Designing a minibinder against a Legionella prophage regulatory protein-like protein

How does a small protein grip a surface where long, positively charged arginines surround an oily methionine? Charged groups need partners to repay the water they shed, while hydrocarbon needs a close-fitting cover. This site on a prophage regulatory protein-like protein from Legionella poses both problems to a helical minibinder of 93 residues. Every structure and binding effect described here is computed, not measured.

The target sequence is MKKIPIEQQLLFINEVEKITGCNRMTLRRWWTTGNFPKPVKLNGSVLAWHYDTIQGWINENTKSTFNPPV

The starting binder is NNYSAKDLILYEEMYDVMDDAGDDVLDILESKSVSEMLSERNSFMKLLRKAVKKKFRSRKSKFMDRIFNLAFEKFEKDFDSELEKIEAKKLAQ

Predicted complex (target, then binder):
């Protein structure tokens, strides 16, 4: 079995709630309106994101508010 | 308490049903007055509790009532947090 790269590891919705400080109703409204990455469903019910997806969102939303060349 | 993976799935399914209904209700409440929102919130919670219990009554879980209470309590807290944001927005206008 090959090791999973860290950027492909999963964060579950309870972890994403902690990271963002937002409850899952807020997160759902965001991802359904295009303001947050959509989760994947594991086993039909359990919501998760790839680590790299959440990290990318954090980077864009903590640094992209100041981007003078664009 | 020895919850199984099946119990986690049940919790998440219950929350999803509550979340879908709650999202629709929050959209409706955005057009209502602050005074109407409390009465409508209480009516919604009573109907939701009954509807979700009925929807999941045939599921096999040793901890059904406890799982429902945990999911409903989390949902109620989340819903009320969203409702407070709507109230604050209306009062600031």
């Amino acid at each position: 079995m090959k090791k999973i790269p860290i950027e492909q590891q999963l964060l579950f919705i309870n972890e994403v709630e902690k990271i963002t400080g937002c409850n899952r109703m807020t997160l759902r409204r965001w991802w359904t309106t295009g303001n947050f990455p959509k989760p994947v469903k594991l086993n039909g019910s359990v919501l998760a994101w790839h680590y790299d997806t959440i990290q990318g969102w954090i980077n864009e939303n903590t640094k992209s508010t100041f981007n003078p060349p664009v | 308490n020895n919850y199984s993976a099946k119990d986690l799935i049940l919790y998440e399914e219950m929350y999803d049903v509550m979340d879908d209904a709650g999202d629709d209700v929050l959209d409706i409440l955005e057009s209502k007055s602050v005074s109407e929102m409390l009465s409508e919130r209480n009516s919604f919670m009573k109907l939701l509790r009954k509807a979700v219990k009925k929807k999941f009554r045939s599921r096999k879980s040793k901890f059904m009532d406890r799982i429902f209470n945990l999911a409903f309590e989390k949902f109620e807290k989340d819903f009320d947090s969203e409702l407070e944001k709507i109230e604050a927005k209306k009062l600031a206008q």

In the starting model, the binder's first helix lays acidic side chains against the target's Arg24, Arg28 and Arg29 and reaches target Ser45 on a strand. Its third helix covers target Met25 and meets target Glu17, Asn23 and Thr26. Each trial makes substitutions in the current lead, the best binder so far, which at first is the starting design.

Trial 1 changes aspartate 19 to tyrosine, aspartate 23 to glutamate, leucine 26 to aspartate and glutamate 82 to histidine. With these applied, predicted binding is reduced. Binder Asp19 forms a salt bridge with target Arg28, and binder Glu82 hydrogen-bonds to target Asn23 and Thr26. Both acids are removed, but the variant has no reliable modelled position, so the cause stays open.

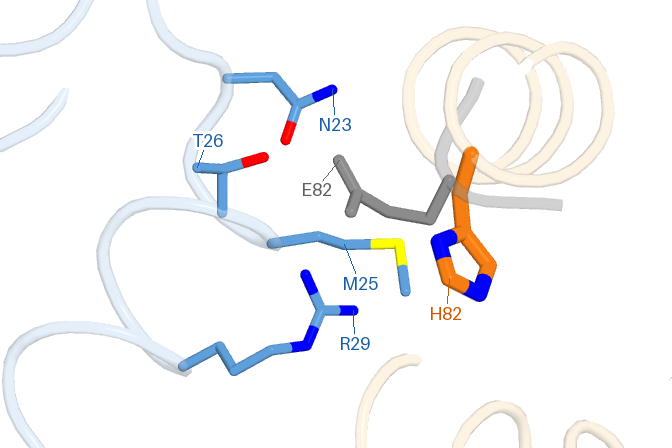
Glutamate 82 to histidine beside target Asn23, Met25, Thr26 and Arg29, with the old side chain gray, the new one orange and target residues blue. Each close-up shows one of several predicted models, with close polar atoms joined by dashes; some don't hold up in repeat predictions, and the text doesn't count them.

Trial 2 changes glutamate 12 to leucine, leucine 26 to methionine, glutamate 82 to aspartate and lysine 85 to arginine. Given these, the model would expect greatly diminished binding. Binder Glu12 pairs with target Arg24, which uncharged leucine cannot do. The binder's hydrogen-bonding partners for target Thr26 also change, and no dependable complex emerges.

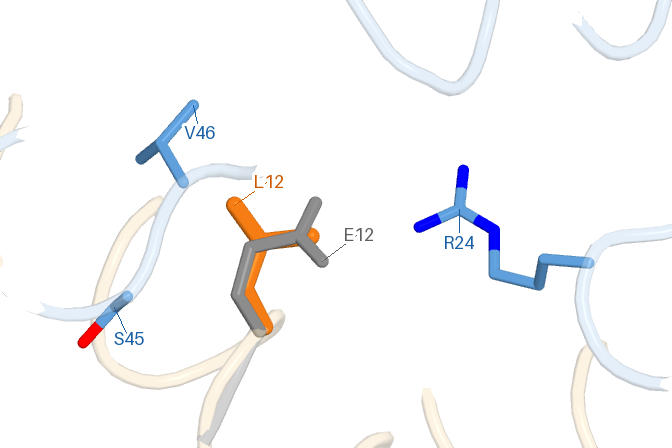
Glutamate 12 to leucine, overlaid on the earlier pose, with target Arg24, Ser45 and Val46.

Trial 3 changes glutamate 12 to glutamine and glutamate 13 to histidine. Predicted binding is far worse than that of the current lead. The original binder residues engage target Arg24 and Ser45, respectively. Glutamine keeps glutamate's shape without its charge, so lost attraction may contribute, although the variant's placement is uncertain.

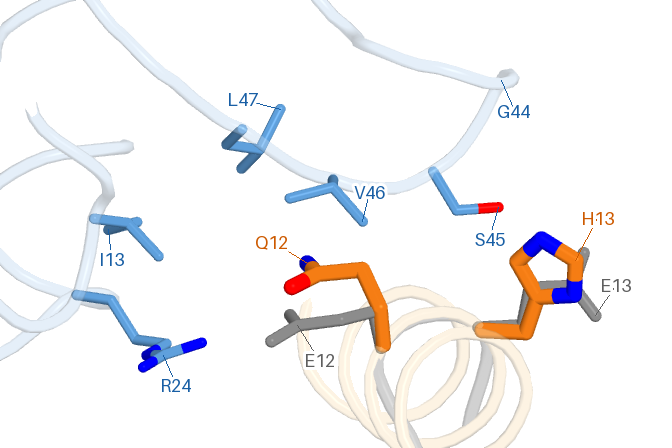
Glutamate 12 to glutamine and glutamate 13 to histidine, overlaid on the earlier pose, near target Arg24, Ser45 and Val46.

Trial 4 changes glutamate 12 to aspartate, tyrosine 15 to tryptophan, aspartate 16 to asparagine and leucine 26 to isoleucine. With these in place, computed binding is sharply reduced. Binder Glu12 and Tyr15 both meet target Arg24. A shorter acid and a larger ring could disturb that fit, but there is no trustworthy structure to check.

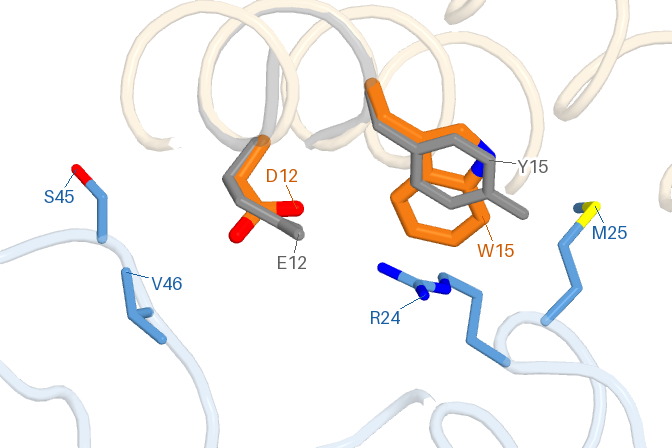
Glutamate 12 to aspartate and tyrosine 15 to tryptophan, overlaid on the earlier pose, near target Arg24, Met25 and Ser45.

Trial 5 changes isoleucine 9 to histidine, aspartate 19 to tyrosine, lysine 74 to tyrosine and serine 81 to asparagine. The model expects much weaker binding and cannot place the variant securely. Binder Asp19 and Lys74 form salt bridges with target Arg28 and Glu17, respectively, and tyrosine can replace neither charge. The other altered positions only graze the target in the lead.

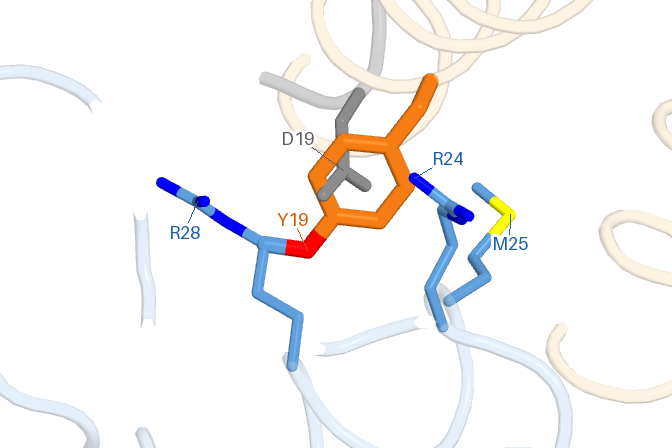
Aspartate 19 to tyrosine with target Arg24, Met25 and Arg28.

Trial 6 changes aspartate 23 to serine, aspartate 27 to glutamate, phenylalanine 79 to glutamate and glutamate 82 to aspartate. Predicted binding falls far below the current lead's, with no settled arrangement. Binder Phe79 rests against target Met25, where a charged group is probably a poor substitute. The binder acids facing target Arg29 change too, confounding that reading.

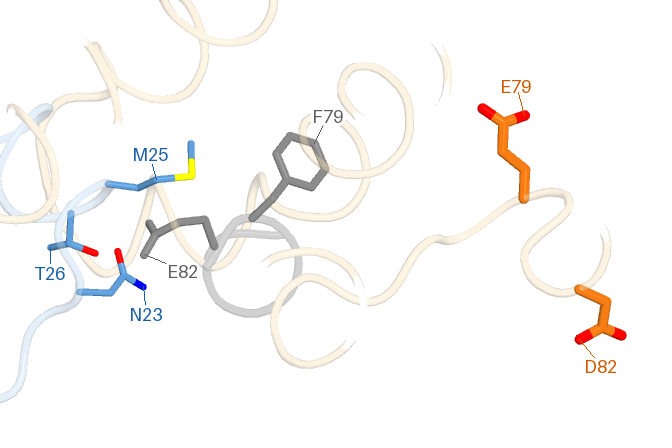
Glutamate 82 to aspartate and phenylalanine 79 to glutamate, overlaid on the earlier pose, with target Asn23, Met25 and Thr26.

Trial 7 changes aspartate 16 to glutamate and glutamate 82 to aspartate. With this pair applied, predicted binding is greatly reduced. Net charge is unchanged, which points toward geometry. Binder Asp16 only brushes the target, whereas shortening Glu82 could misplace its carboxylate beside target Asn23 and Thr26. No reliable model separates these effects.

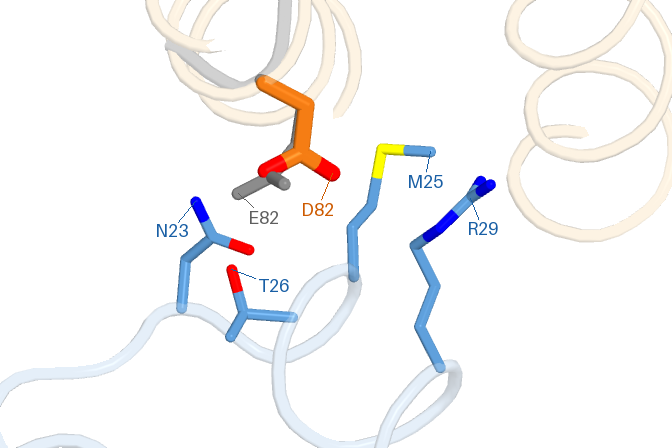
Glutamate 82 to aspartate, overlaid on the earlier pose, with target Asn23, Met25, Thr26 and Arg29.

Trial 8 changes phenylalanine 75 to methionine. Given this substitution, the model would expect diminished binding. Binder Phe75 lies against target Met25, and aromatic rings make good partners for methionine sulfur. The variant's placement is unresolved, but the result suggests that a flexible hydrophobic chain cannot stand in for the ring.

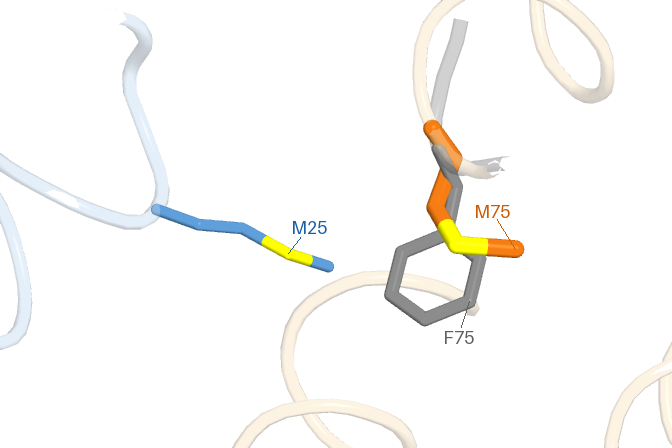
Phenylalanine 75 to methionine beside target Met25.

Trial 9 changes glutamate 12 to methionine and aspartate 23 to asparagine. Computed binding is much worse than the current lead's, and no convincing complex forms. The substitutions remove the acids paired with target Arg24 and Arg29, respectively, and their contributions cannot be separated.

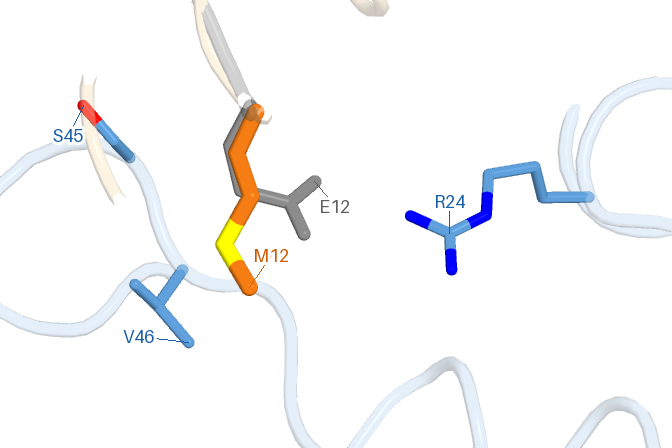
Glutamate 12 to methionine, overlaid on the earlier pose, with target Arg24, Ser45 and Val46.

Trial 10 changes glutamate 82 to phenylalanine. With this applied, predicted binding drops steeply and the binder's position becomes uncertain. Binder Glu82 fits against target Met25 and Thr26 while hydrogen-bonding to target Asn23 and Thr26. The ring cannot make those bonds and may also be too bulky.

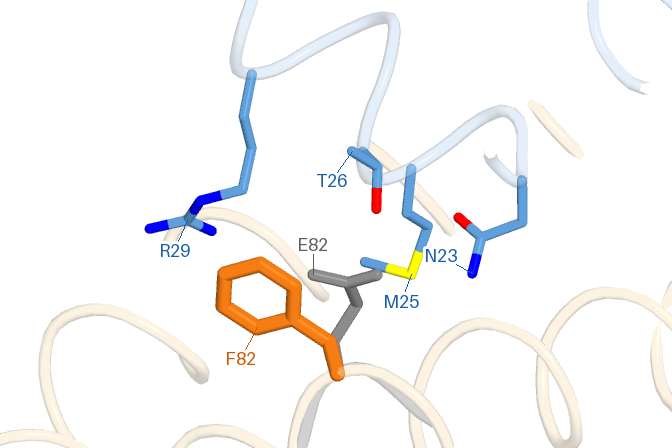
Glutamate 82 to phenylalanine, overlaid on the earlier pose, with target Asn23, Met25, Thr26 and Arg29.

Trial 11 changes aspartate 16 to glutamate, aspartate 27 to methionine, aspartate 78 to leucine and serine 81 to histidine. The model expects diminished binding and gives no dependable geometry. Binder Asp78 sits near the like-charged target Glu17, so leucine might relieve repulsion. Any such benefit is outweighed, perhaps by losing the salt bridge from binder Asp27 to target Arg29.

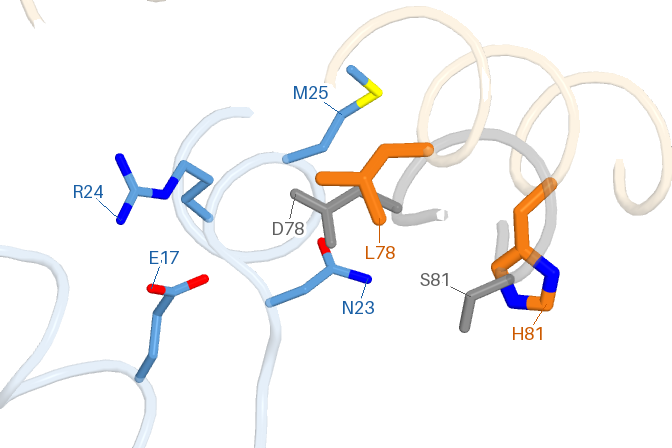
Aspartate 78 to leucine and serine 81 to histidine with target Glu17, Asn23, Arg24 and Met25.

Trial 12 changes glutamate 13 to isoleucine and phenylalanine 75 to proline. Predicted binding is far worse than the current lead's, with no credible placement. Isoleucine cannot make binder Glu13's hydrogen bond to target Ser45. Proline removes a ring from target Met25 and may kink the third helix.

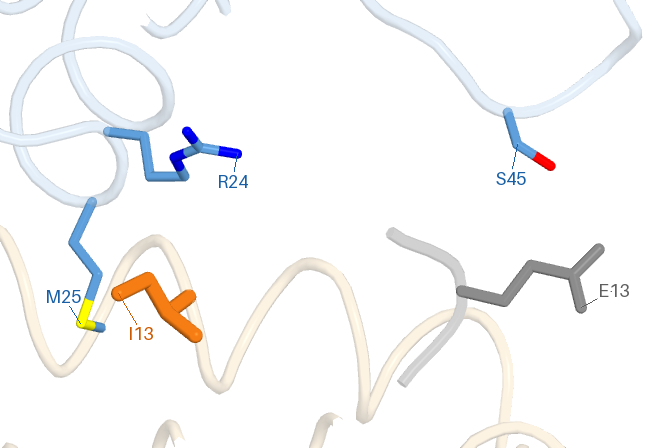
Glutamate 13 to isoleucine, overlaid on the earlier pose, with target Arg24, Met25 and Ser45.

Trial 13 changes glutamate 82 to valine. With this applied, predicted binding is roughly maintained, and the lead stays. Binder Val82 only skims target Asn23, Met25 and Thr26. Glutamate's hydrogen bonds disappear, as does the bond from binder Lys85 to target Thr26, so these appear dispensable. Crowding therefore better explains the phenylalanine result, while the contacts leave the poor showing of the Asp82 variants unexplained.

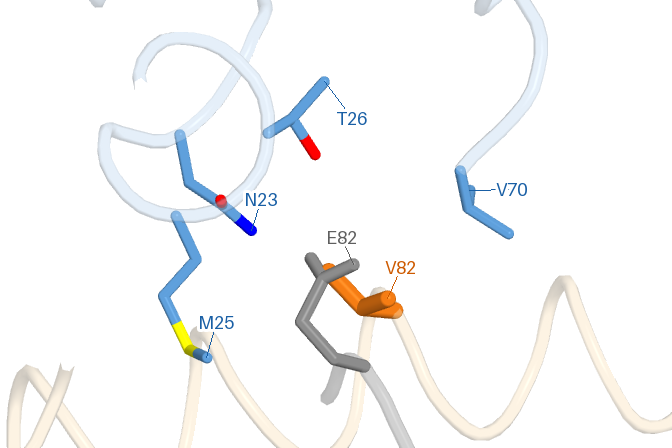
Glutamate 82 to valine near target Asn23, Met25 and Thr26.

Trial 14 changes glutamate 12 to threonine. Given this, the model would expect greatly diminished binding, and it finds no secure arrangement. Threonine lacks the charge and reach with which binder Glu12 pairs with target Arg24. This isolated substitution agrees with the leucine, glutamine, aspartate and methionine variants, suggesting that both properties matter.

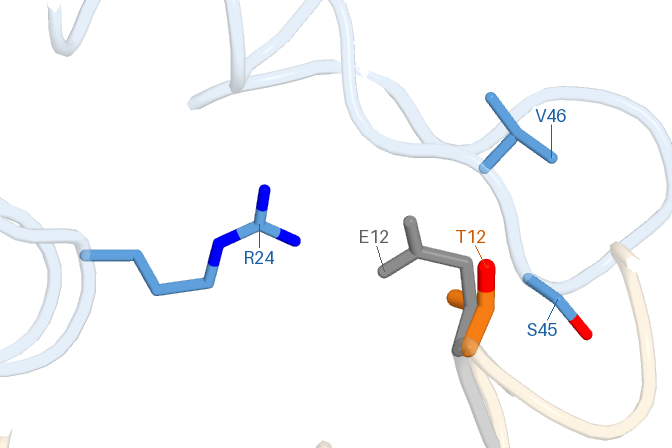
Glutamate 12 to threonine, overlaid on the earlier pose, with target Arg24, Ser45 and Val46.

Trial 15 changes aspartate 16 to asparagine and aspartate 19 to glutamate. Predicted binding is better than the current lead's, and both substitutions carry forward. Binder Glu19 keeps aspartate's salt bridge to target Arg28 and now also lies against target Met25. Binder Asn16 remains marginal, while binder Asp23 gains a salt bridge to target Arg28. Glutamate's added length plausibly helps, though neither substitution is tested alone.

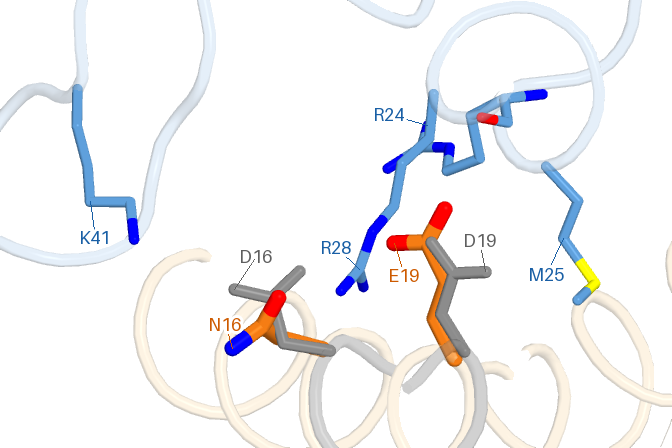
Aspartate 19 to glutamate and aspartate 16 to asparagine with target Arg24, Met25, Arg28 and Lys41.

Trial 16 changes tyrosine 15 to leucine. With this applied, predicted binding is enhanced, giving a new lead. Like tyrosine, leucine rests against target Arg24, but the smaller side chain may let its neighbours settle closer. Binder Glu19 now reaches target Arg24, and binder Asn16 hydrogen-bonds to target Arg28. The gain comes despite losing the links from binder Asp23 to target Arg28 and binder Glu82 to target Asn23.

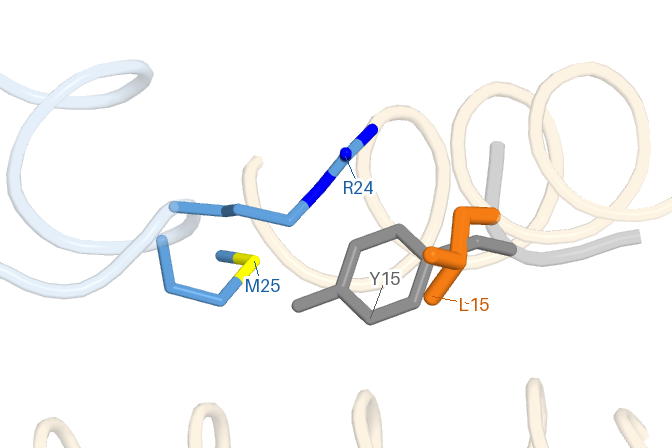
Tyrosine 15 to leucine beside target Arg24 and Met25.

Trial 17 changes glutamate 12 to glutamine, glycine 22 to methionine, aspartate 23 to tyrosine and leucine 26 to isoleucine. The model expects far weaker binding and cannot settle the complex. The acids paired with target Arg24 and Arg29 are removed, and bulk is added beside target Met25. Earlier trials make the loss of binder Glu12 a strong suspect.

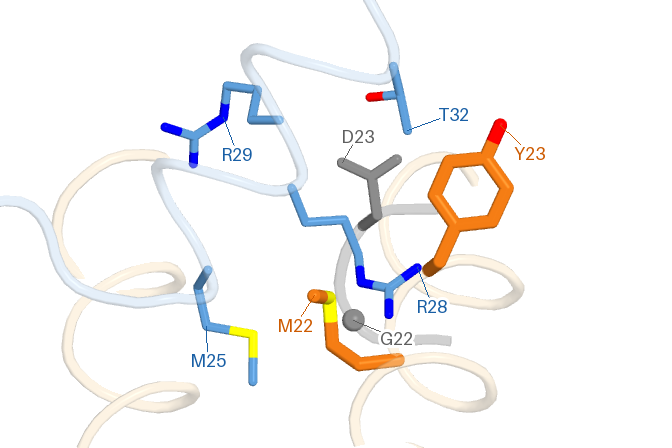
Aspartate 23 to tyrosine and glycine 22 to methionine with target Met25, Arg28, Arg29 and Thr32.

Trial 18 changes leucine 26 to glutamate and phenylalanine 79 to methionine. Computed binding is worse than the current lead's. Binder Glu26 turns a nonpolar contact with target Arg29 into a salt bridge, and binder Met79 meets target Met25 more fully than the ring does. However, binder Asn16 and Glu19 lose their hold on target Arg28, which probably outweighs these local gains.

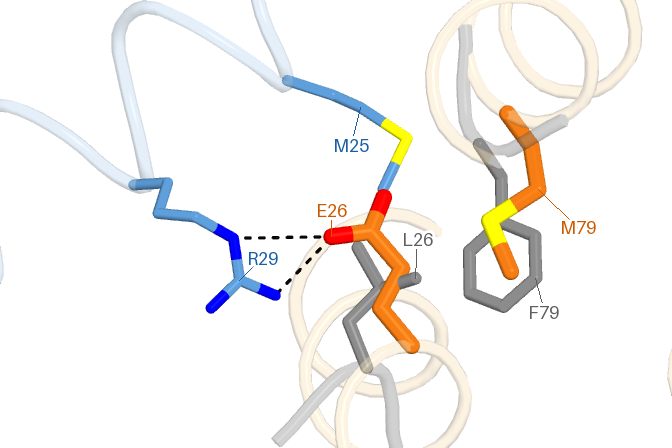
Leucine 26 to glutamate and phenylalanine 79 to methionine with target Met25 and Arg29.

Trial 19 changes glutamate 13 to aspartate, aspartate 20 to glutamate, aspartate 23 to leucine and lysine 54 to glutamate. With these applied, predicted binding is enhanced, and all are kept. Binder Leu23 gives up aspartate's polar links to target Arg29 and nestles against target Met25, Arg28 and Arg29, whose hydrocarbon segments suit it. Binder Glu82 takes up a salt bridge with target Arg29, and binder Glu20 preserves the one with target Arg28. Binder Asp13 loosens from target Ser45, and binder position 54 makes no steady contact before or after. Better nonpolar cover is a plausible cause, but the credit belongs to the group.

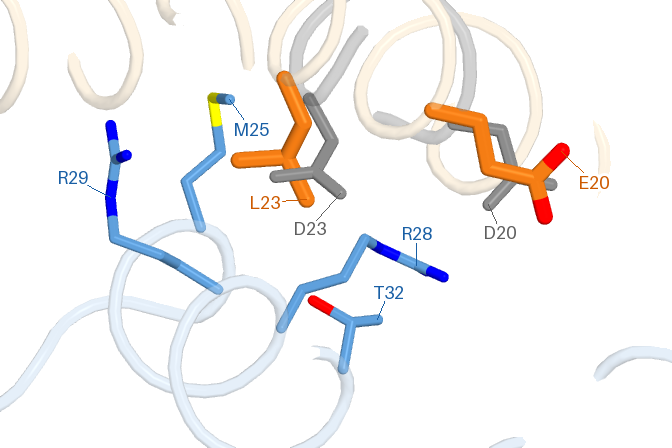
Aspartate 23 to leucine and aspartate 20 to glutamate with target Met25, Arg28, Arg29 and Thr32.

The best design overall combines trials 15, 16 and 19. It has a confidently modelled interface and is predicted to bind far better than the start.

Its sequence is NNYSAKDLILYEDMLNVMEEAGLDVLDILESKSVSEMLSERNSFMKLLRKAVKEKFRSRKSKFMDRIFNLAFEKFEKDFDSELEKIEAKKLAQ

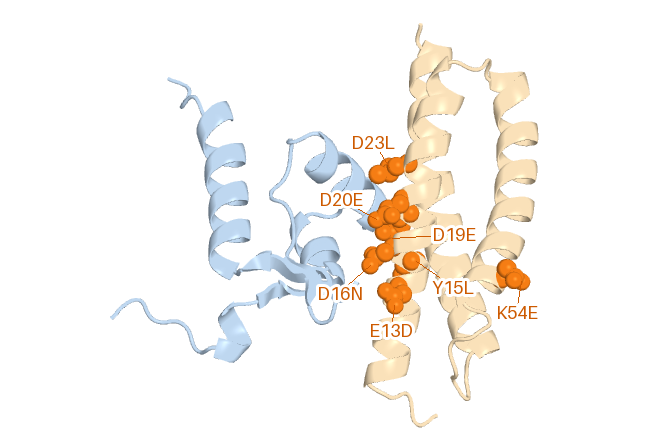
The final complex, with the target pale blue, the binder pale orange and side chains that differ from the start as orange spheres.

The predictions favor long acids on the binder's first helix: Glu12 for target Arg24, Glu19 for target Arg24 and Arg28, and Glu20 for target Arg28. Binder Asn16 adds hydrogen bonds to those arginines and the backbone of target Ser45. Nonpolar cover comes from binder Leu15 against target Arg24 and from Leu23, Phe75 and Phe79 around target Met25. On the third helix, binder Lys74 pairs with target Glu17, while binder position 82 accepts glutamate or compact valine.

The predictions argue against replacing binder Glu12, removing the ring at binder position 75, placing phenylalanine at position 82, or gaining a salt bridge at the expense of the contacts with target Arg28. They favor a binder that meets the arginines' charged tips with well-placed acids and covers their stems and the neighbouring methionine with hydrocarbon.